Interviewer: Which surface of the target does the binder cover?

Designer: Mainly an alanine-rich, largely helical stretch at the N-terminus of FlaF, a flagellar biosynthesis regulatory protein from Pseudomonadota. The binder is an antibody Fv. All structures and binding effects here are computed predictions, not laboratory measurements.

Interviewer: The target sequence is: MMQGANAYAKVARSALSPREAEAAVLLKAAGRLQAFSGQELSSSAGLNEALMFNQKVWTILAGAVADPTNPLPDEIRQNVTNIAVYVFRTIIDVMIEPSARKLDALVSLNHHLAAGLQGSPVPSAS

The starting antibody, numbered sequentially along each chain, is: VH: QVQLQESGPGLVKPSQTLSLTCSFSGFSLSNYGYVVGWIRQPSGKGLEWLAHITASGRTIYNPSLKSRLTISKDTSKNQVSLKITSVTAADTAVYFCARSDVVDGIIDSWGQGTLVTVSS VL: DIQMTQSTSSLSASVGDRVTITCRASQSIDNYLNWYQQKPGKAVKLLIYWASNLQSGVPSRFSGSGSGTDYTLTISSLQQEDFATYFCQQVESNSLTFGQGTKLEIK

The first round pairs heavy-chain D104F with light-chain N94S. What do the old residues touch, and what happens?

Designer: They sit in CDR-H3 and CDR-L3, but the starting design has no reliable placement on FlaF, so its contacts are unknown. The predicted effect is negative. The variant cannot be placed reliably either, and the starting design remains the template, meaning the best design so far.

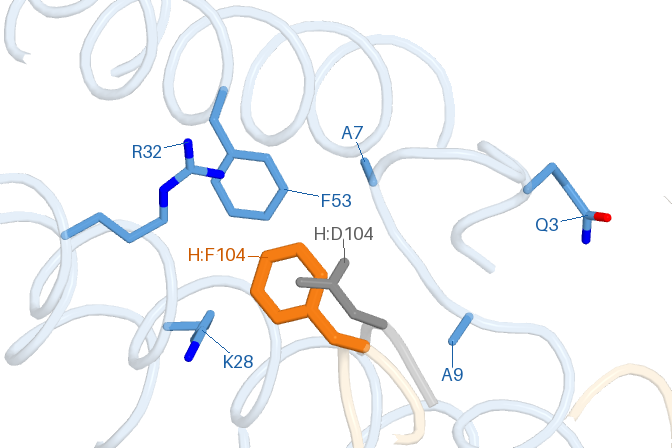
Heavy-chain D104F, with the old side chain gray, the new one orange and target residues, including Lys28 and Arg32, blue. Throughout, dashed lines are the polar contacts of just the one model drawn; the discussion ignores those that don't recur across predictions.

Interviewer: What about heavy-chain Y32S, in CDR-H1?

Designer: Trading the aromatic ring for a small polar side chain gives a poorer predicted binder. There are no dependable contacts to explain why.

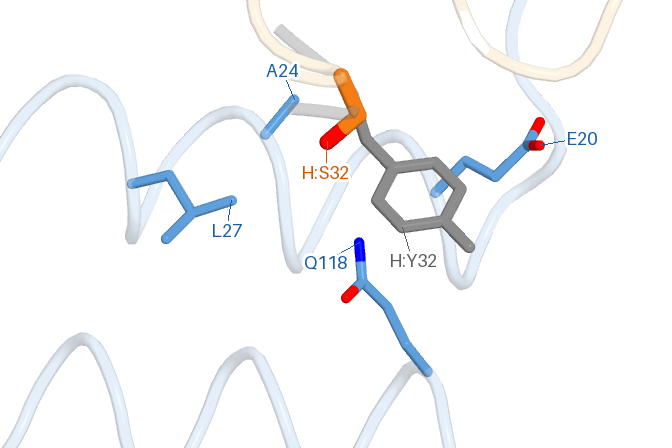
Heavy-chain Y32S with target Glu20, Ala24, Leu27 and Gln118.

Interviewer: And Y32F in both the heavy chain and the light chain?

Designer: Each CDR1 tyrosine keeps its ring and loses its hydroxyl. The predicted effect is negative. Placement stays uncertain, and neither swap can be blamed alone.

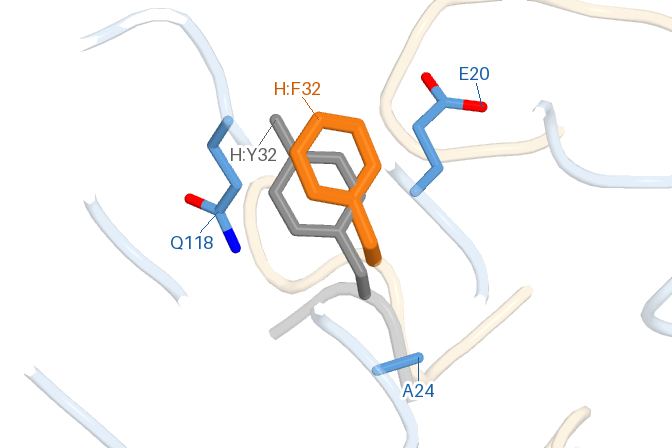
Heavy-chain Y32F with target Glu20, Ala24 and Gln118.

Interviewer: How does heavy-chain N31S fare?

Designer: This shortens a polar side chain in CDR-H1, and the result is a poorer predicted binder. The modelled complex is too uncertain to supply a reason.

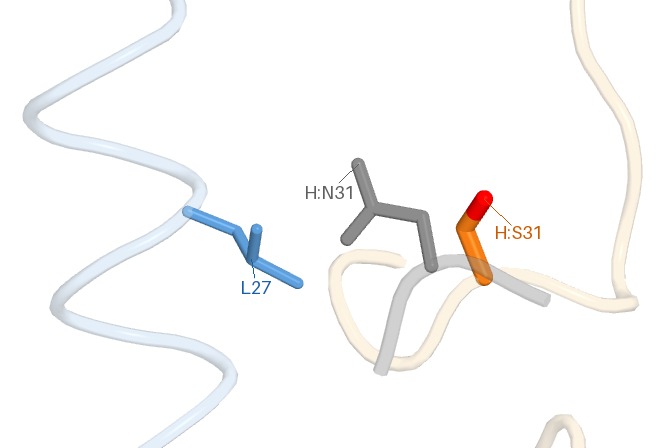
Heavy-chain N31S with target Leu27.

Interviewer: What does light-chain N94D do?

Designer: It replaces a neutral amide in CDR-L3 with a similarly shaped acid. The predicted effect is negative, though I cannot say what the new charge faces.

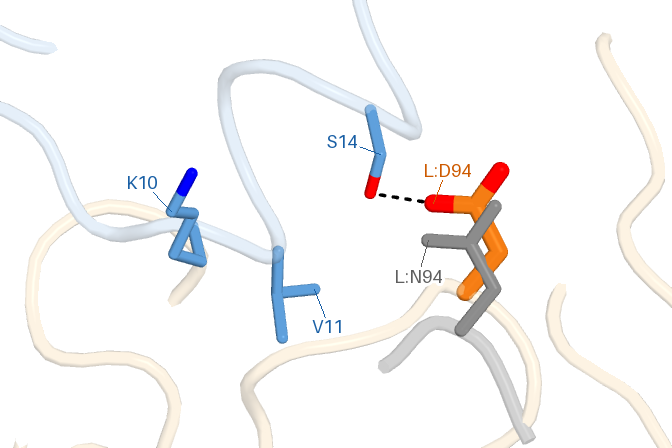
Light-chain N94D with target Lys10, Val11 and Ser14.

Interviewer: And heavy-chain V103S, in CDR-H3?

Designer: The variant is a poorer predicted binder. Losing nonpolar surface might matter, but no trustworthy contacts support that guess.

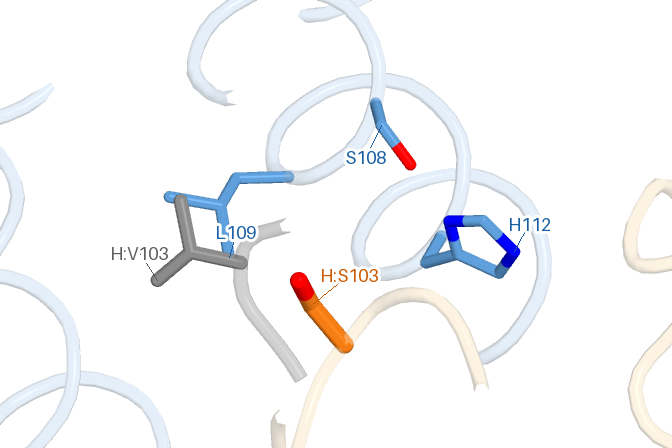
Heavy-chain V103S with target Ser108, Leu109 and His112, the old binder overlaid on the new pose.

Interviewer: Suppose heavy-chain D104F comes with light-chain Y32P.

Designer: That removes a charge from CDR-H3 and puts a backbone-restricting proline in CDR-L1. The predicted effect is negative, with no settled binding mode. Both rounds containing heavy-chain D104F lose ground, but neither isolates it.

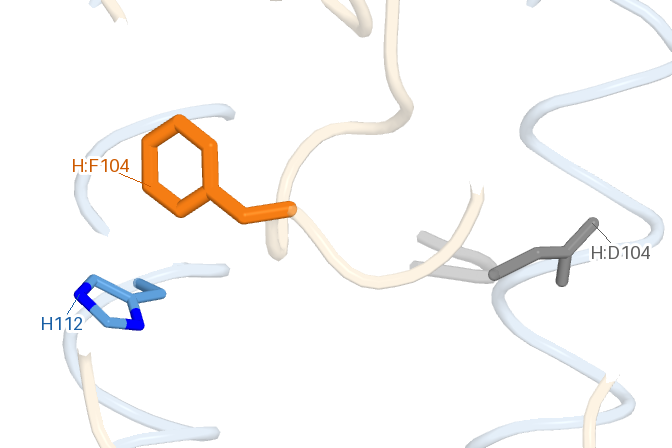
Heavy-chain D104F with target His112, the old binder overlaid on the new pose.

Interviewer: What happens with heavy-chain D101L?

Designer: Another CDR-H3 aspartate becomes hydrophobic, giving a poorer predicted binder. Its position on FlaF is too doubtful to interpret, and the template is still the starting design.

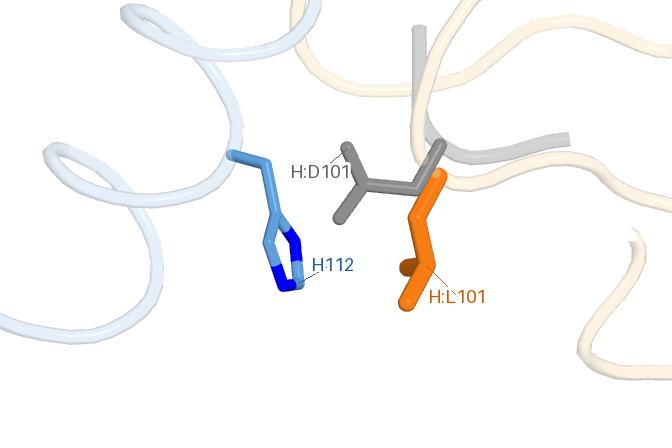
Heavy-chain D101L with target His112, the old binder overlaid on the new pose.

Interviewer: The next round combines heavy-chain Y32V and light-chain N94S. What comes of it?

Designer: Neither old residue has known contacts. The predicted effect is positive, and this becomes the template, now with an interpretable placement. Heavy-chain Val32 rests against target Glu20, Ala23, Ala24 and Gln118, while light-chain Ser94 just grazes target Val11 and Ser14.

A compact nonpolar side chain plausibly suits the target's alanines better than an aromatic ring or a polar serine, which would fit the earlier rounds at this heavy-chain position. Still, the swaps arrive together and share the credit.

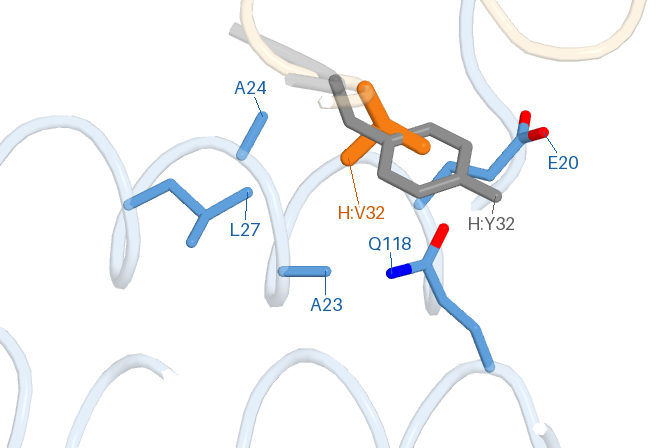
Heavy-chain Y32V with target Glu20, Ala23, Ala24, Leu27 and Gln118.

Interviewer: On that template, what about heavy-chain G33Q with heavy-chain D101T?

Designer: Heavy-chain Gly33, in CDR-H1, only brushes target Ala24. Heavy-chain Asp101 lies against target Lys28 and forms a salt bridge with it. The pair makes a much poorer predicted binder, which can no longer be placed with confidence. Removing the lysine's charge partner is a likely cause, although the glutamine may contribute. The template stays.

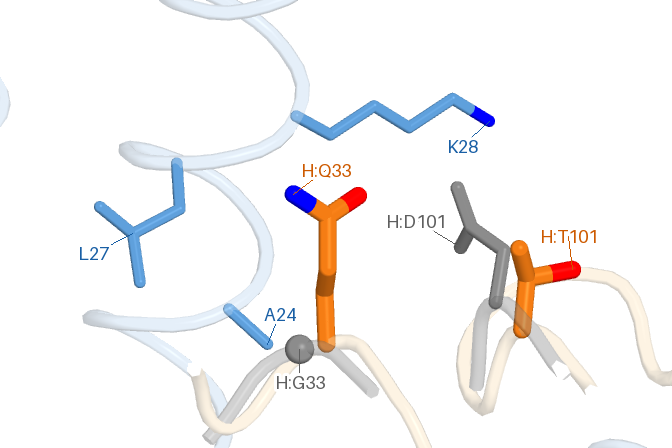
Heavy-chain G33Q and D101T with target Ala24, Leu27 and Lys28.

Interviewer: And light-chain W50L?

Designer: Light-chain Trp50, in CDR-L2, leans on target Ala9. The predicted effect is negative, so the tryptophan is kept. The variant's contacts are uncertain, but leucine may be unable to replace the broad surface that the ring offers a small alanine.

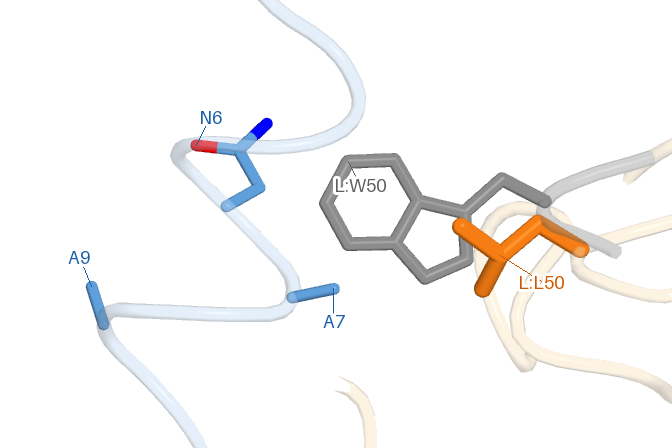
Light-chain W50L with target Asn6, Ala7 and Ala9.

Interviewer: What follows from heavy-chain V35L together with light-chain V91H?

Designer: Heavy-chain Val35, in CDR-H1, has no consistent target contact, and light-chain Val91, in CDR-L3, skims target Lys10 and Val11. The variant is a better predicted binder, and both swaps join the template.

Heavy-chain Leu35 now meets target Val11. Light-chain His91 makes only faint contact with target Ala9 and Lys10, and light-chain Glu92 loses its contact with that lysine. Leucine's longer reach toward a hydrophobic partner is a plausible explanation, but the round does not separate it from the histidine's effect.

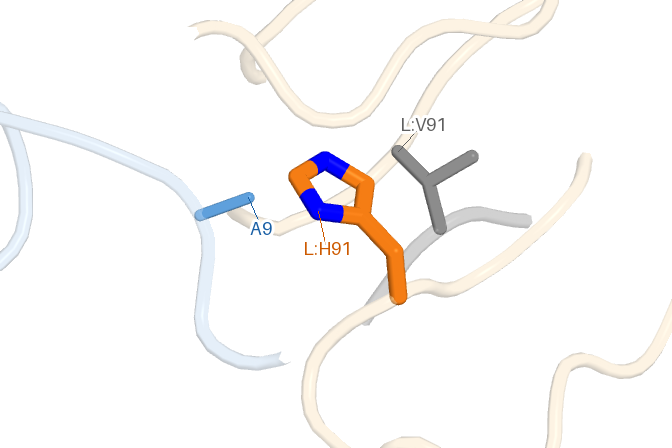
Light-chain V91H with target Ala9.

Interviewer: How about heavy-chain G33L on its own?

Designer: The glycine still makes only glancing contact with target Ala24. Here the predicted effect is positive, and the swap is carried forward. Heavy-chain Leu33 nestles against target Leu27 and Lys28, and heavy-chain Val102 gains a contact with target Leu16.

The new side chain probably covers nonpolar surface that glycine leaves exposed. Lysine can supply some of that surface, since its charge sits at the end of a hydrocarbon stem. This also shows that glycine is not required here, so the earlier loss with glutamine is unlikely to come simply from adding a side chain.

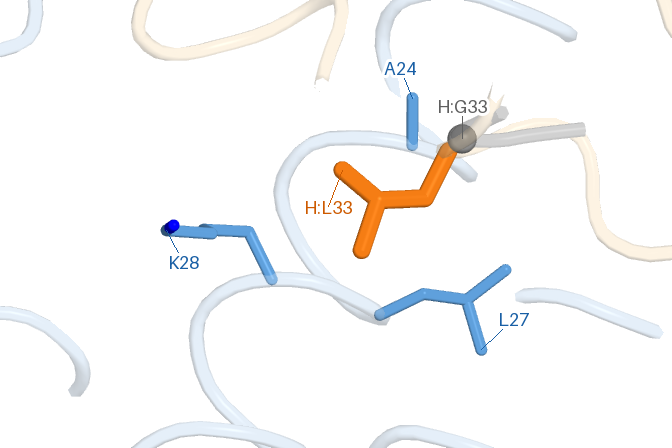
Heavy-chain G33L with target Ala24, Leu27 and Lys28.

Interviewer: What about heavy-chain V32K with heavy-chain D104W?

Designer: Heavy-chain Val32 sits against target Ala23, Ala24 and Gln118, and heavy-chain Asp104 forms a salt bridge with target Lys28. The predicted effect is strongly negative, so neither swap is kept. No reliable placement remains. A long charged residue may fit the alanine patch badly, and tryptophan cannot make the salt bridge, so either or both could be responsible.

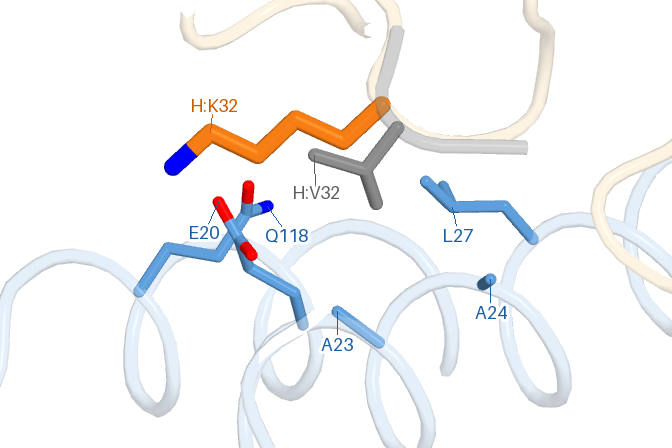
Heavy-chain V32K with target Glu20, Ala23, Ala24, Leu27 and Gln118, the variant overlaid on the earlier design's pose.

Interviewer: And heavy-chain L33Y?

Designer: The leucine contacts target Leu27 and Lys28. With tyrosine there, the design is a far poorer predicted binder, and the template stands. Heavy-chain Tyr33 keeps both partners and adds target Ala24, but heavy-chain Val102 loses target Leu16.

The larger, more rigid ring may shift the antibody enough to disturb CDR-H3, though the contacts do not fully explain so large a drop. Touching more of the target locally need not improve the interface as a whole.

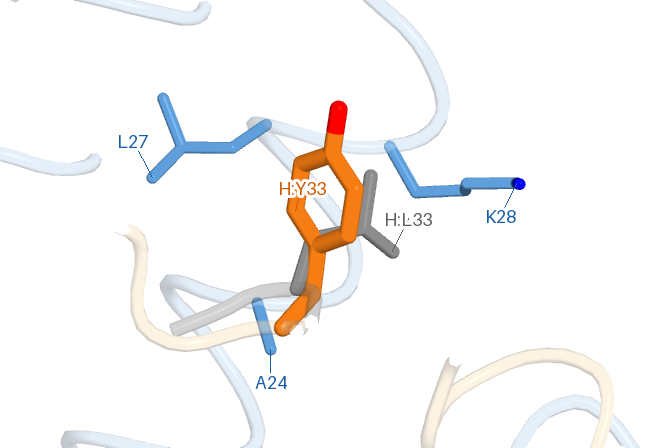
Heavy-chain L33Y with target Ala24, Leu27 and Lys28.

Interviewer: Which design is best overall?

Designer: The one carrying heavy-chain Y32V, G33L and V35L with light-chain V91H and N94S. It is a far better predicted binder than the start, although confidence in its modelled interface is only moderate.

Its sequence is: VH: QVQLQESGPGLVKPSQTLSLTCSFSGFSLSNVLYLVGWIRQPSGKGLEWLAHITASGRTIYNPSLKSRLTISKDTSKNQVSLKITSVTAADTAVYFCARSDVVDGIIDSWGQGTLVTVSS VL: DIQMTQSTSSLSASVGDRVTITCRASQSIDNYLNWYQQKPGKAVKLLIYWASNLQSGVPSRFSGSGSGTDYTLTISSLQQEDFATYFCQQHESSSLTFGQGTKLEIK

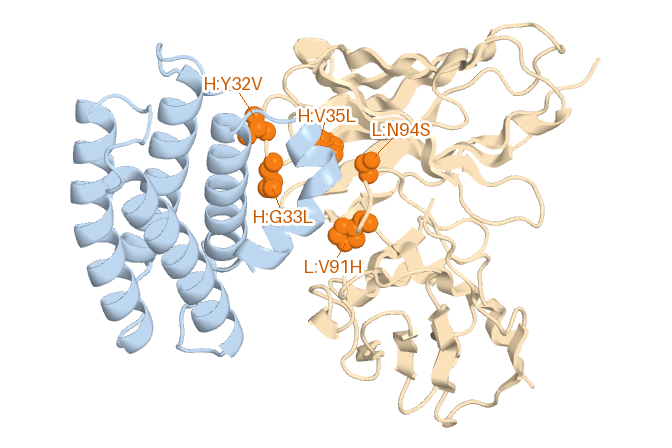
The whole final complex, with the target pale blue, the binder pale orange and side chains that differ from the start as orange spheres.

Interviewer: So what does this target want from a binder?

Designer: The predictions favor modestly sized aliphatic side chains in CDR-H1: heavy-chain Val32 over target Ala23 and Ala24, heavy-chain Leu33 against target Leu27 and Lys28, and perhaps heavy-chain Leu35. Of these, only the gain at position 33 is isolated. They also favor acidic residues at heavy-chain positions 101 and 104, both paired with target Lys28. Between them, nonpolar heavy-chain Val102 covers target Ala12 and Leu16, while heavy-chain Val103 meets target Ala24, Val25 and Lys28.

CDR-H2 contributes too, though no round varies it. Heavy-chain Ser56 hydrogen-bonds to target Glu20, and heavy-chain Arg58 to the backbone of target Ala15. Heavy-chain Thr54 contacts target Leu16, and heavy-chain Ile60 joins light-chain Ser94 at target Val11.

The predictions disfavor tyrosine at heavy-chain position 33, serine at heavy-chain positions 31, 32 or 103, aspartate at light-chain position 94, and leucine in place of light-chain Trp50. Every variant that removes either acidic partner of target Lys28 is also a poorer predicted binder, although most carry a second swap. The favored pattern is snug nonpolar contact along the target's helices, with that lysine's charge matched.